Q: The target is a DUF1027 domain-containing protein, and the binder is a nanobody.

Target: MEVITIHNRKYQVLNNYKDAINIEELEEKITEYFDDFDYIVGDIAYGKLRLKGFNSKTNKNFKELNDVDKVNDYIKNNCAYGCRWFMISEIKN

Starting design: QLQLVESGGGLVQAGGSMRLSCAASRNVSNDLVGWHRQAPGKQRELVAKILGEAPAYADSVKGRFTISRDNTKNTVYLQMNSLKVEDTAVYYCAAFDLRRSKEYWGQGTQVTVSS

Folding the sequences together gives this model.
Amino acid sequence: MEVITIHNRKYQVLNNYKDAINIEELEEKITEYFDDFDYIVGDIAYGKLRLKGFNSKTNKNFKELNDVDKVNDYIKNNCAYGCRWFMISEIKN
Amino acid sequence: QLQLVESGGGLVQAGGSMRLSCAASRNVSNDLVGWHRQAPGKQRELVAKILGEAPAYADSVKGRFTISRDNTKNTVYLQMNSLKVEDTAVYYCAAFDLRRSKEYWGQGTQVTVSS
């Protein structure tokens, strides 16, 4: 299991398509806003990292806009033609 | 619940090819599905995984193995080419259900590569 550390918190790397993860960019972009999400998806467009949070329906903060079942559609719609992207989930203890 | 059944293993000579199948009891197009292997006396290791249309591979198998899927049959495949003796292992299908944060495993299929 691949694990990365961002702000002293550990994340399981569920997917890292075309080596999209850059730790320095994640350190800049991951904020407390993402604490309410089961998963974080990142994609690289024109050299810039974009992040979006996703939840299962069992998460108390679930919104349809962030349904984890929509990750593949999100990537297809926003990450065309060989887009680099990743998916991570915090390992909580 | 999710049931996974592997098939297609067996004995093959080095340099040969083999395709493994993992049949799932439901649609897994939105699950993280992967193949792991465990050689005698070694830890289980990831071989390949796929989420949506995005495959990833262990370095030891890149260029030789291909993971793919057929969502109409709820089946994920591992095409193994240019097989080596060190590829000998029990191969397991696993799926991570993102909705429940739960992992499911098949029973495994033996692949034996002889010189």

How does this design sit, numbering each chain sequentially?

A: These structures and binding effects are a model's predictions, not measurements. In the binder's CDR1, Ser29 and Asn30 hydrogen-bond to target Asn72, and Leu32 touches target Leu14. In CDR2, Lys49 bonds to the target backbone, while Leu51 and Ala54 lie against target Trp85. In CDR3, Leu98 rests among target Tyr39, Val68 and Met87, Arg99 forms a salt bridge with target Asp69, and Ser101 bonds to target Tyr39.

Q: The first candidate is Ala54Val, whose alanine touches target Tyr17 and Trp85. Does this mutation compromise recognition?

A: Yes, predicted recognition suffers badly, and no reliable pose emerges. Valine's branching close to the backbone may fit poorly against these rings.

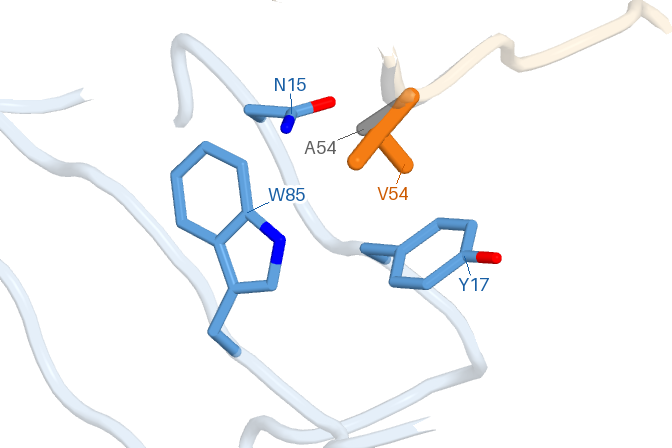
Ala54Val is overlaid on the starting pose, with the old side chain gray, the new one orange, and target Asn15, Tyr17 and Trp85 blue. These views use one predicted model apiece and draw its polar contacts as dashes; only those that persist from model to model count as bonds in the text.

Q: Binder Leu51 touches target Trp85. Is binding increased, decreased or unchanged by Leu51Phe?

A: Increased, by prediction, so this becomes the parent sequence, on which further mutations are made. Phenylalanine keeps target Trp85 and reaches Val71, Asn72 and Met87. Covering this largely hydrophobic patch probably outweighs CDR1's lost bonds to target Asn72.

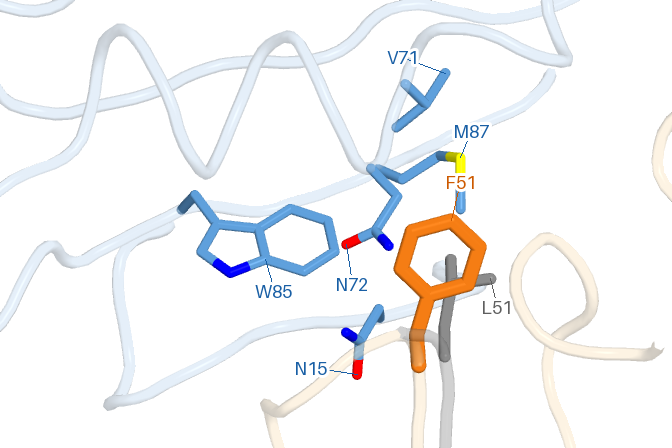
Leu51Phe is shown with target Val71, Asn72, Trp85 and Met87.

Q: Would Ala54Tyr/Ser101Arg make a stronger or weaker binder? The alanine meets target Tyr17 and Trp85, and the serine bonds to target Tyr39.

A: Stronger in the model, and both are carried forward. Tyr54 adds target Ile75 to alanine's contacts, while Arg101 hydrogen-bonds to target Ser89 and the Asp38 backbone. Longer reach plausibly helps, though neither mutation can be credited alone.

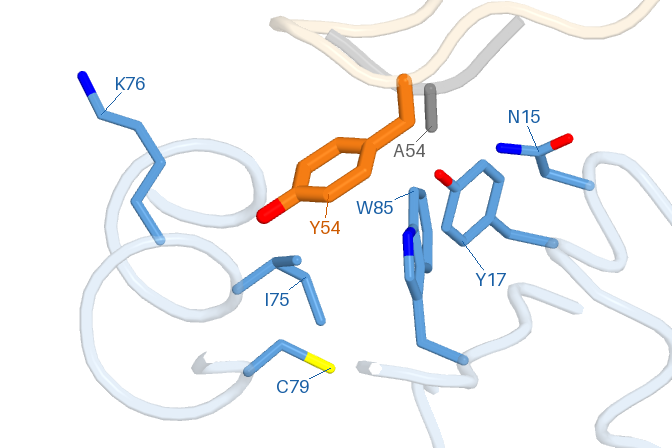
Ala54Tyr is shown with target Tyr17, Ile75 and Trp85.

Q: Does Asn30Phe/Arg101Asn compromise recognition? Binder Asn30 grazes target Asp69 and Asn72, and the arginine bonds to target Asp38 and Ser89.

A: Yes, severely, according to the prediction. Phe30 only skims target Asp69, and Asn101 loses the arginine's bonds, just brushing target Tyr39. Asparagine may be too short, while the ring finds little to bury itself against.

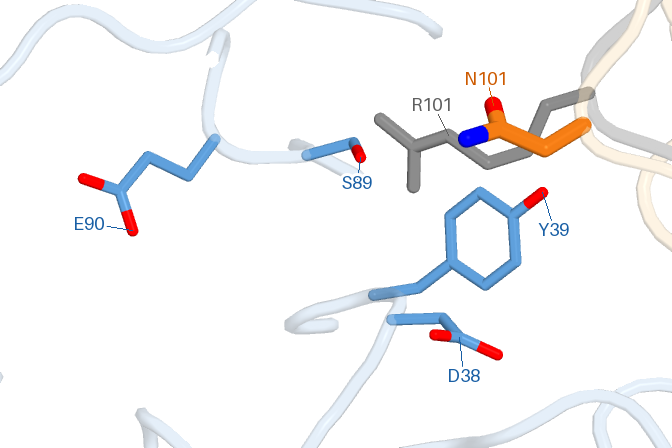
Arg101Asn is shown with target Asp38, Tyr39 and Ser89.

Q: How would you classify Leu32Ile/Leu98Val/Arg101Tyr? The old residues respectively brush target Leu14, rest among Tyr39, Val68 and Met87, and bond to Asp38 and Ser89.

A: Predicted binding is greatly decreased. Ile32 settles against target Leu14, and Tyr101 bonds to target Gln12 and Ser89 but not Asp38. Val98 falls short of target Met87. The losses may outweigh the gains.

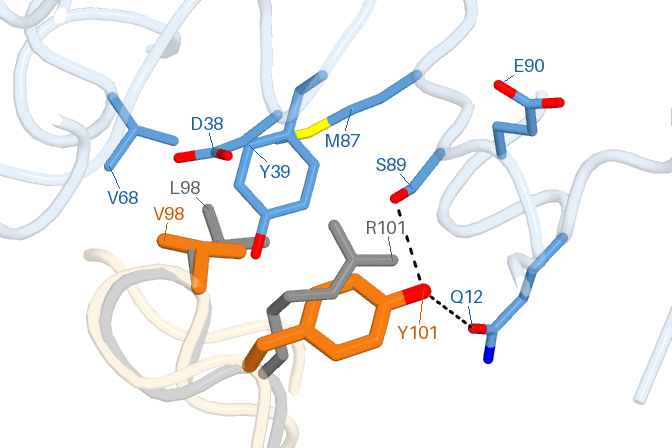
Leu98Val/Arg101Tyr is shown with target Gln12, Tyr39, Met87 and Ser89.

Q: Would Tyr54Trp/Arg99Trp be stronger or weaker? The tyrosine lies against target Tyr17, Ile75 and Trp85; the arginine touches target Val68 and pairs with Asp69.

A: Much weaker is the expectation, with no dependable placement of the binder. The bulky rings or the loss of positive charge near target Asp69 could be responsible.

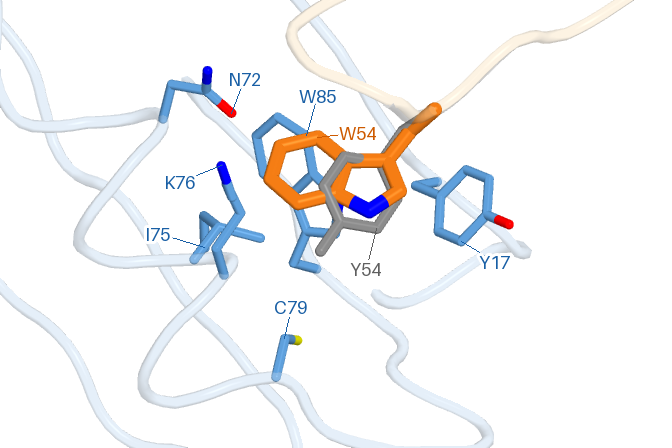
Tyr54Trp is overlaid on the parent pose beside target Tyr17, Ile75 and Trp85.

Q: Binder Phe51 covers target Val71, Asn72, Trp85 and Met87. Does Phe51Leu compromise recognition?

A: Yes, modelled recognition falls sharply. Leucine keeps only target Trp85, although CDR1 regains its bonds to target Asn72. This again suggests that covering the patch matters more than those bonds.

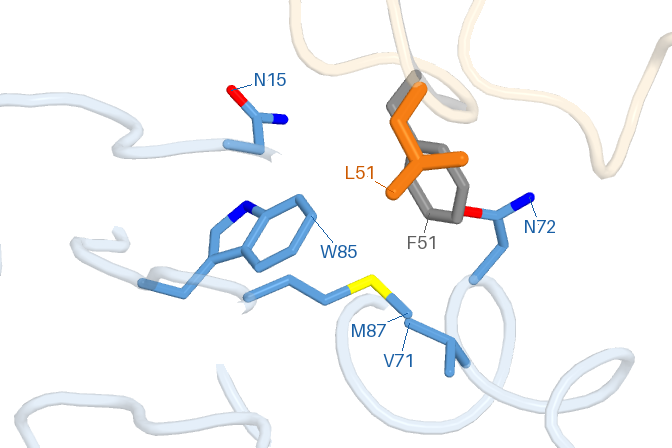
Phe51Leu is shown with target Val71, Asn72, Trp85 and Met87.

Q: Does Gly52Gln/Leu98Met increase or decrease binding? The glycine grazes target Asn72, and the leucine sits among target Tyr39, Val68 and Met87.

A: Computed binding decreases greatly, and the pose changes. Gln52 bonds to target Asp69, while Met98 only skims target Leu14, Tyr39 and Ser89. Losing leucine's fit may unseat the binder, but glutamine could also drive the shift.

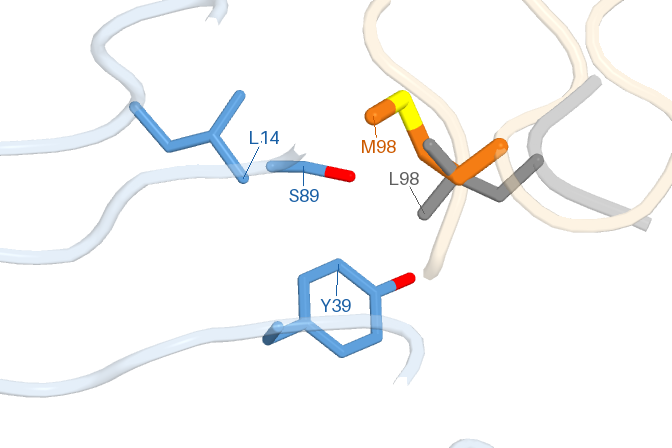
Leu98Met is shown with target Leu14, Tyr39 and Ser89, with the parent overlaid on the new pose.

Q: Would you call Ser29Lys/Pro55Val/Leu98Ile stronger or weaker? The serine brushes target Asn72, the proline brushes target Tyr17, and the leucine sits as before.

A: Weaker, as modelled. Lys29 and Val55 remain marginal. Ile98 keeps target Val68, Met87 and the backbone bond to Tyr39, but no longer nestles against that tyrosine. Side-chain shape may matter here, though removing proline could also loosen CDR2.

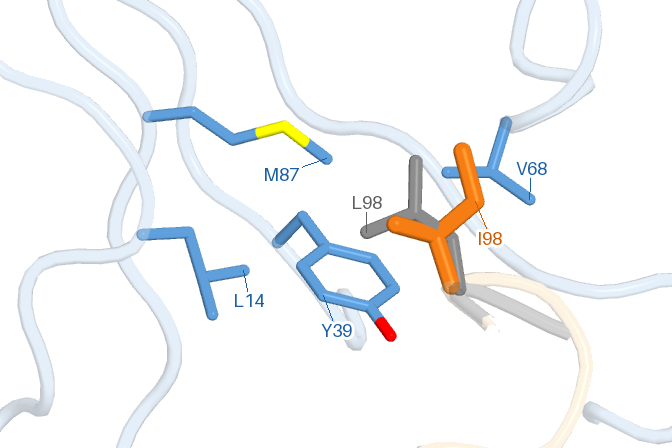
Leu98Ile is shown with target Tyr39, Val68 and Met87.

Q: Does Tyr54Val/Arg101His compromise recognition? The tyrosine spans target Tyr17, Ile75 and Trp85; the arginine bonds to target Asp38 and Ser89.

A: Yes, the predicted loss is large. Val54 retains only target Tyr17, and His101 instead touches and bonds to target Tyr39. Both replacements probably lack reach.

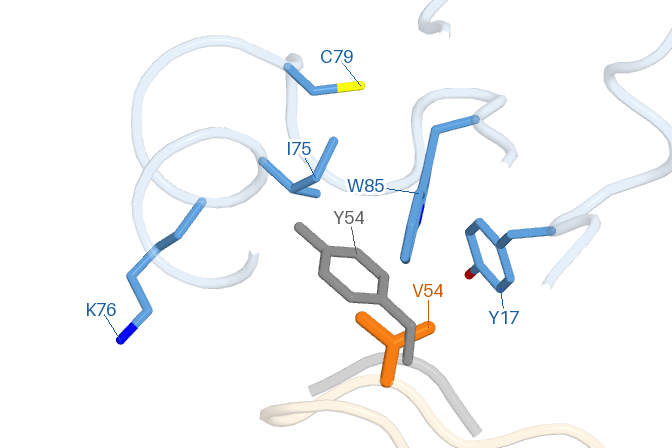
Tyr54Val is shown with target Tyr17, Ile75 and Trp85.

Q: How would you classify Phe51Leu/Gly52Phe/Arg100Tyr? The phenylalanine covers target Val71, Asn72, Trp85 and Met87, the glycine grazes Asn72, and the arginine has no consistent partner.

A: Predicted binding is increased, making this the parent sequence. Phe52 takes over target Val71, Asn72 and Trp85, while Leu51 meets target Leu14, Asn15, Trp85 and Met87. Tyr100 rests against target Lys57, and binder Lys49 and Tyr54 gain bonds to target Val13 and Asn15, respectively. Leucine probably works now because its neighbor supplies the ring, although the individual contributions are not separated.

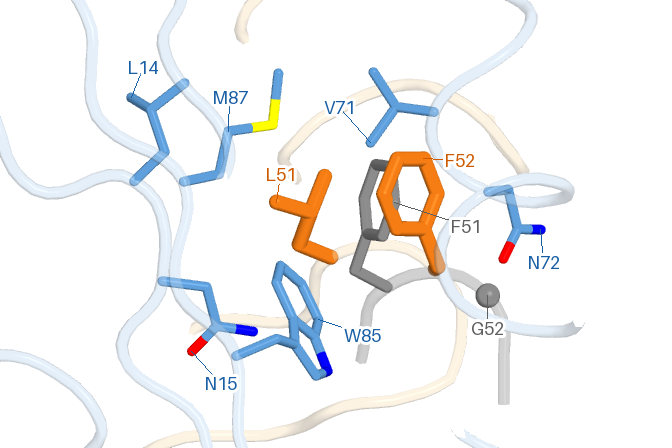
Phe51Leu/Gly52Phe is shown with target Leu14, Asn15, Val71, Asn72, Trp85 and Met87.

Q: Would Leu51Phe/Tyr54His/Arg101Lys be stronger or weaker? The leucine and tyrosine both meet target Asn15 and Trp85. The arginine now touches target Asp38 and Ser56 and bonds to Tyr39, Ser89 and the Glu90 backbone.

A: Much weaker, by prediction. Phe51 loses target Leu14, and His54 bonds to target Trp85 but loses Ile75 and Asn15. Lys101 trades arginine's hydrogen bonds for a salt bridge with target Asp38, which apparently cannot offset the combined losses.

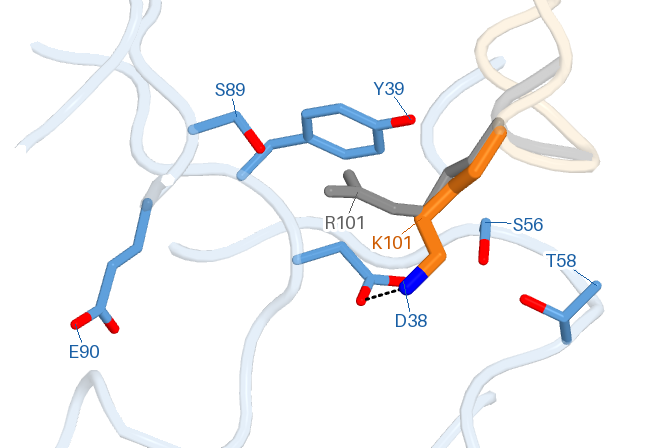
Arg101Lys is shown with target Asp38, Tyr39, Ser56 and Ser89.

Q: Does Leu98Tyr/Arg99Glu/Tyr100His compromise recognition? The leucine meets target Tyr39, Val68 and Met87, the arginine target Lys57 and Asp69, and the tyrosine target Lys57.

A: Yes, heavily in the model, which gives no trustworthy pose. Glutamate may repel target Asp69, and tyrosine may fit leucine's site poorly, but the cause is uncertain.

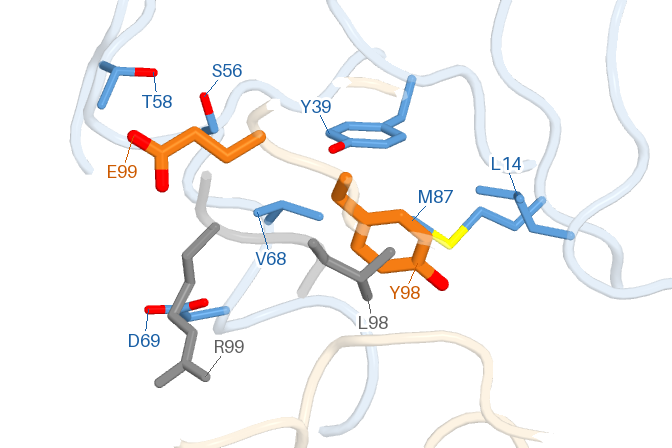
Leu98Tyr/Arg99Glu is shown with target Tyr39, Val68, Asp69 and Met87.

Q: Does Tyr54Val/Arg99Tyr/Arg101Thr raise or lower binding? The old residues engage the target around Trp85, Asp69 and Ser89, respectively.

A: It greatly lowers expected binding. The binder cannot be placed reliably, so new contacts offer no explanation. Removing an aromatic contact and both arginines may simply cost too much.

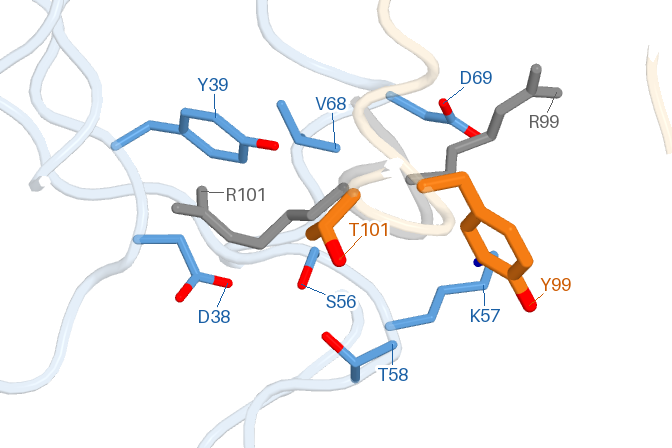
Arg99Tyr/Arg101Thr is overlaid on the parent pose near target Asp38, Tyr39, Lys57 and Asp69.

Q: Would Asn30Ser/Lys49Leu/Arg99Lys be stronger or weaker? The asparagine grazes target Asn72, the lysine bonds to the target backbone at Val13 and Leu14, and the arginine meets target Lys57 and Asp69.

A: Weaker, as computed. Ser30 has no lasting contact, and Lys99 preserves arginine's contacts. Leu49 touches target Met1, but its side chain cannot donate hydrogen bonds, a plausible cost. Binder Phe52 also loses target Trp85.

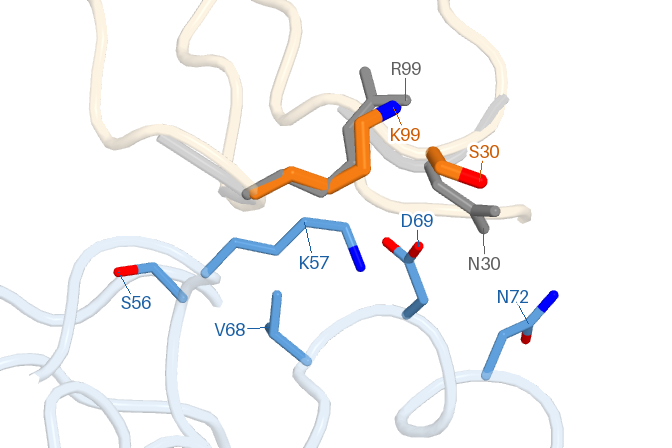
Asn30Ser/Arg99Lys is shown with target Lys57, Asp69 and Asn72.

Q: Does Tyr54Val/Leu98Asn compromise recognition? The tyrosine contacts target Asn15, Tyr17, Ile75 and Trp85, and the leucine target Tyr39, Val68 and Met87.

A: Yes, predicted recognition drops steeply. Val54 keeps only target Tyr17, Asn98 loses target Met87, and binder Lys49 loses its bonds to the target backbone. Less buried hydrophobic surface is a likely reason.

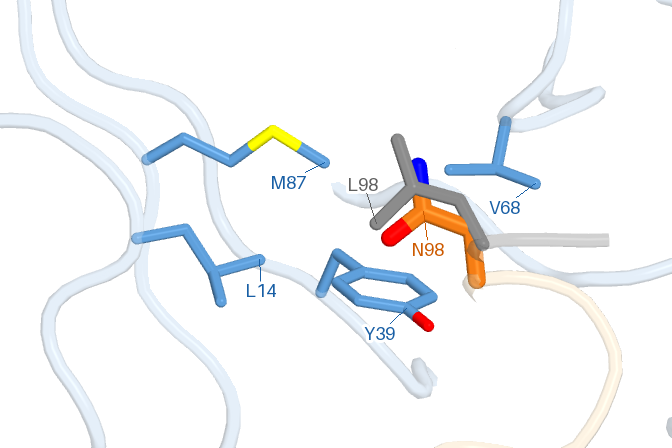
Leu98Asn is shown with target Tyr39, Val68 and Met87.

Q: How would you classify Asn30Gly/Lys49Trp/Leu98Tyr? The old residues respectively graze target Asn72, bond to Val13 and Leu14, and sit among Tyr39, Val68 and Met87.

A: Modelled binding is greatly decreased. Gly30 makes no stable contact, and Trp49 touches target Met1 and bonds to Leu14 but not Val13. Tyr98 misses target Met87, suggesting that extra size cannot replace leucine's fit, though the other mutations may contribute.

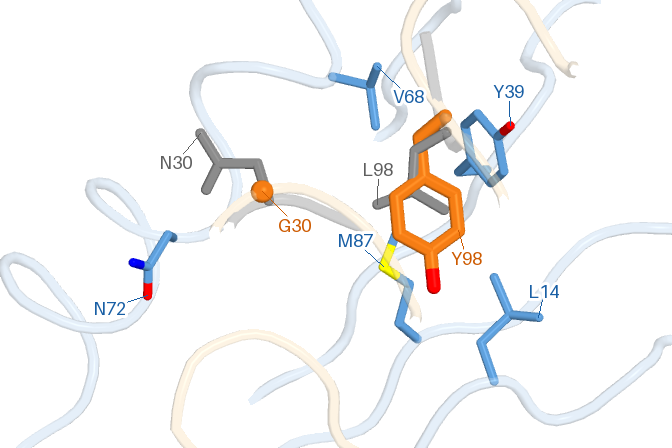
Asn30Gly/Leu98Tyr is shown with target Tyr39, Val68, Asn72 and Met87.

Q: Would Arg101Asn alone be stronger or weaker? The arginine touches target Asp38 and Ser56 and bonds to Tyr39, Ser89 and Glu90.

A: Weaker, by prediction. Asparagine merely brushes target Tyr39 and Ser56. This isolated mutation suggests that arginine's length and hydrogen-bonding tip suit this polar site.

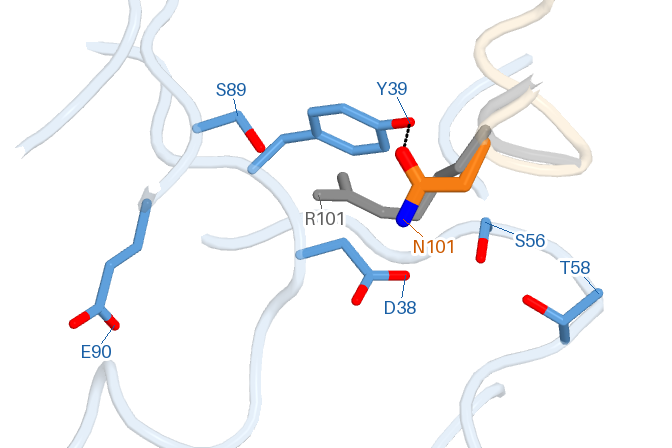
Arg101Asn is shown with target Tyr39, Ser56, Ser89 and Glu90.

Q: Does Tyr54Ile/Arg101Ser compromise recognition? It replaces that same arginine and the tyrosine spanning target Tyr17, Ile75 and Trp85.

A: Yes, the computed loss is large. Ile54 touches target Asn15, Tyr17 and Trp85 but misses Ile75, while Ser101 only skims target Tyr39, Ser56 and Thr58. Binder Leu98 also loses target Met87. Shortening both side chains probably loosens the interface.

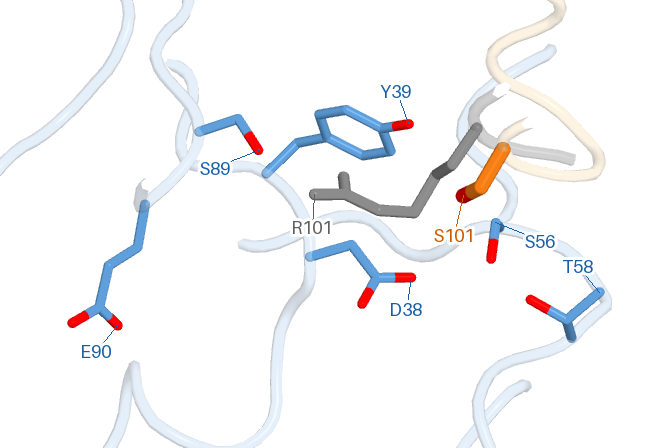
Arg101Ser is shown with target Tyr39, Ser56, Thr58 and Ser89.

Q: Which candidate ranks highest overall?

A: The one differing from the start by Gly52Phe/Ala54Tyr/Arg100Tyr/Ser101Arg. Its predicted binding is far better than the start's, and its interface is confidently modelled.

Final sequence: QLQLVESGGGLVQAGGSMRLSCAASRNVSNDLVGWHRQAPGKQRELVAKILFEYPAYADSVKGRFTISRDNTKNTVYLQMNSLKVEDTAVYYCAAFDLRYRKEYWGQGTQVTVSS

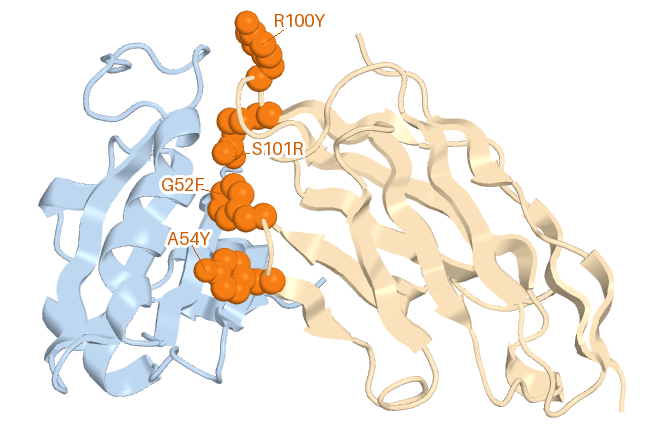
The whole complex shows the target in pale blue and the binder in pale orange, with side chains that differ from the start as orange spheres.

Q: What does this target want from a binder?

A: The predictions favor hydrophobic cover around target Trp85. Binder Tyr54 spans target Tyr17, Ile75 and Trp85, and a phenylalanine covers target Val71 and Asn72, best supplied here by Phe52 beside Leu51. In CDR3, they favor Leu98 against target Tyr39, Val68 and Met87, and the long hydrogen-bond donor Arg101 reaching target Ser89 and Glu90. Likely support comes from Lys49 bonding to the target backbone, Glu53 pairing with target Lys76, a positive residue 99 near target Asp69, and Tyr100 against target Lys57.

They disfavor beta-branched residues at binder position 54, short side chains at 101, replacing Leu98 or Lys49, and removing the positive charge at 99. Most of those mutations appear only in combinations, so the firmest evidence concerns keeping a ring by target Val71, keeping arginine at 101 and avoiding valine at 54.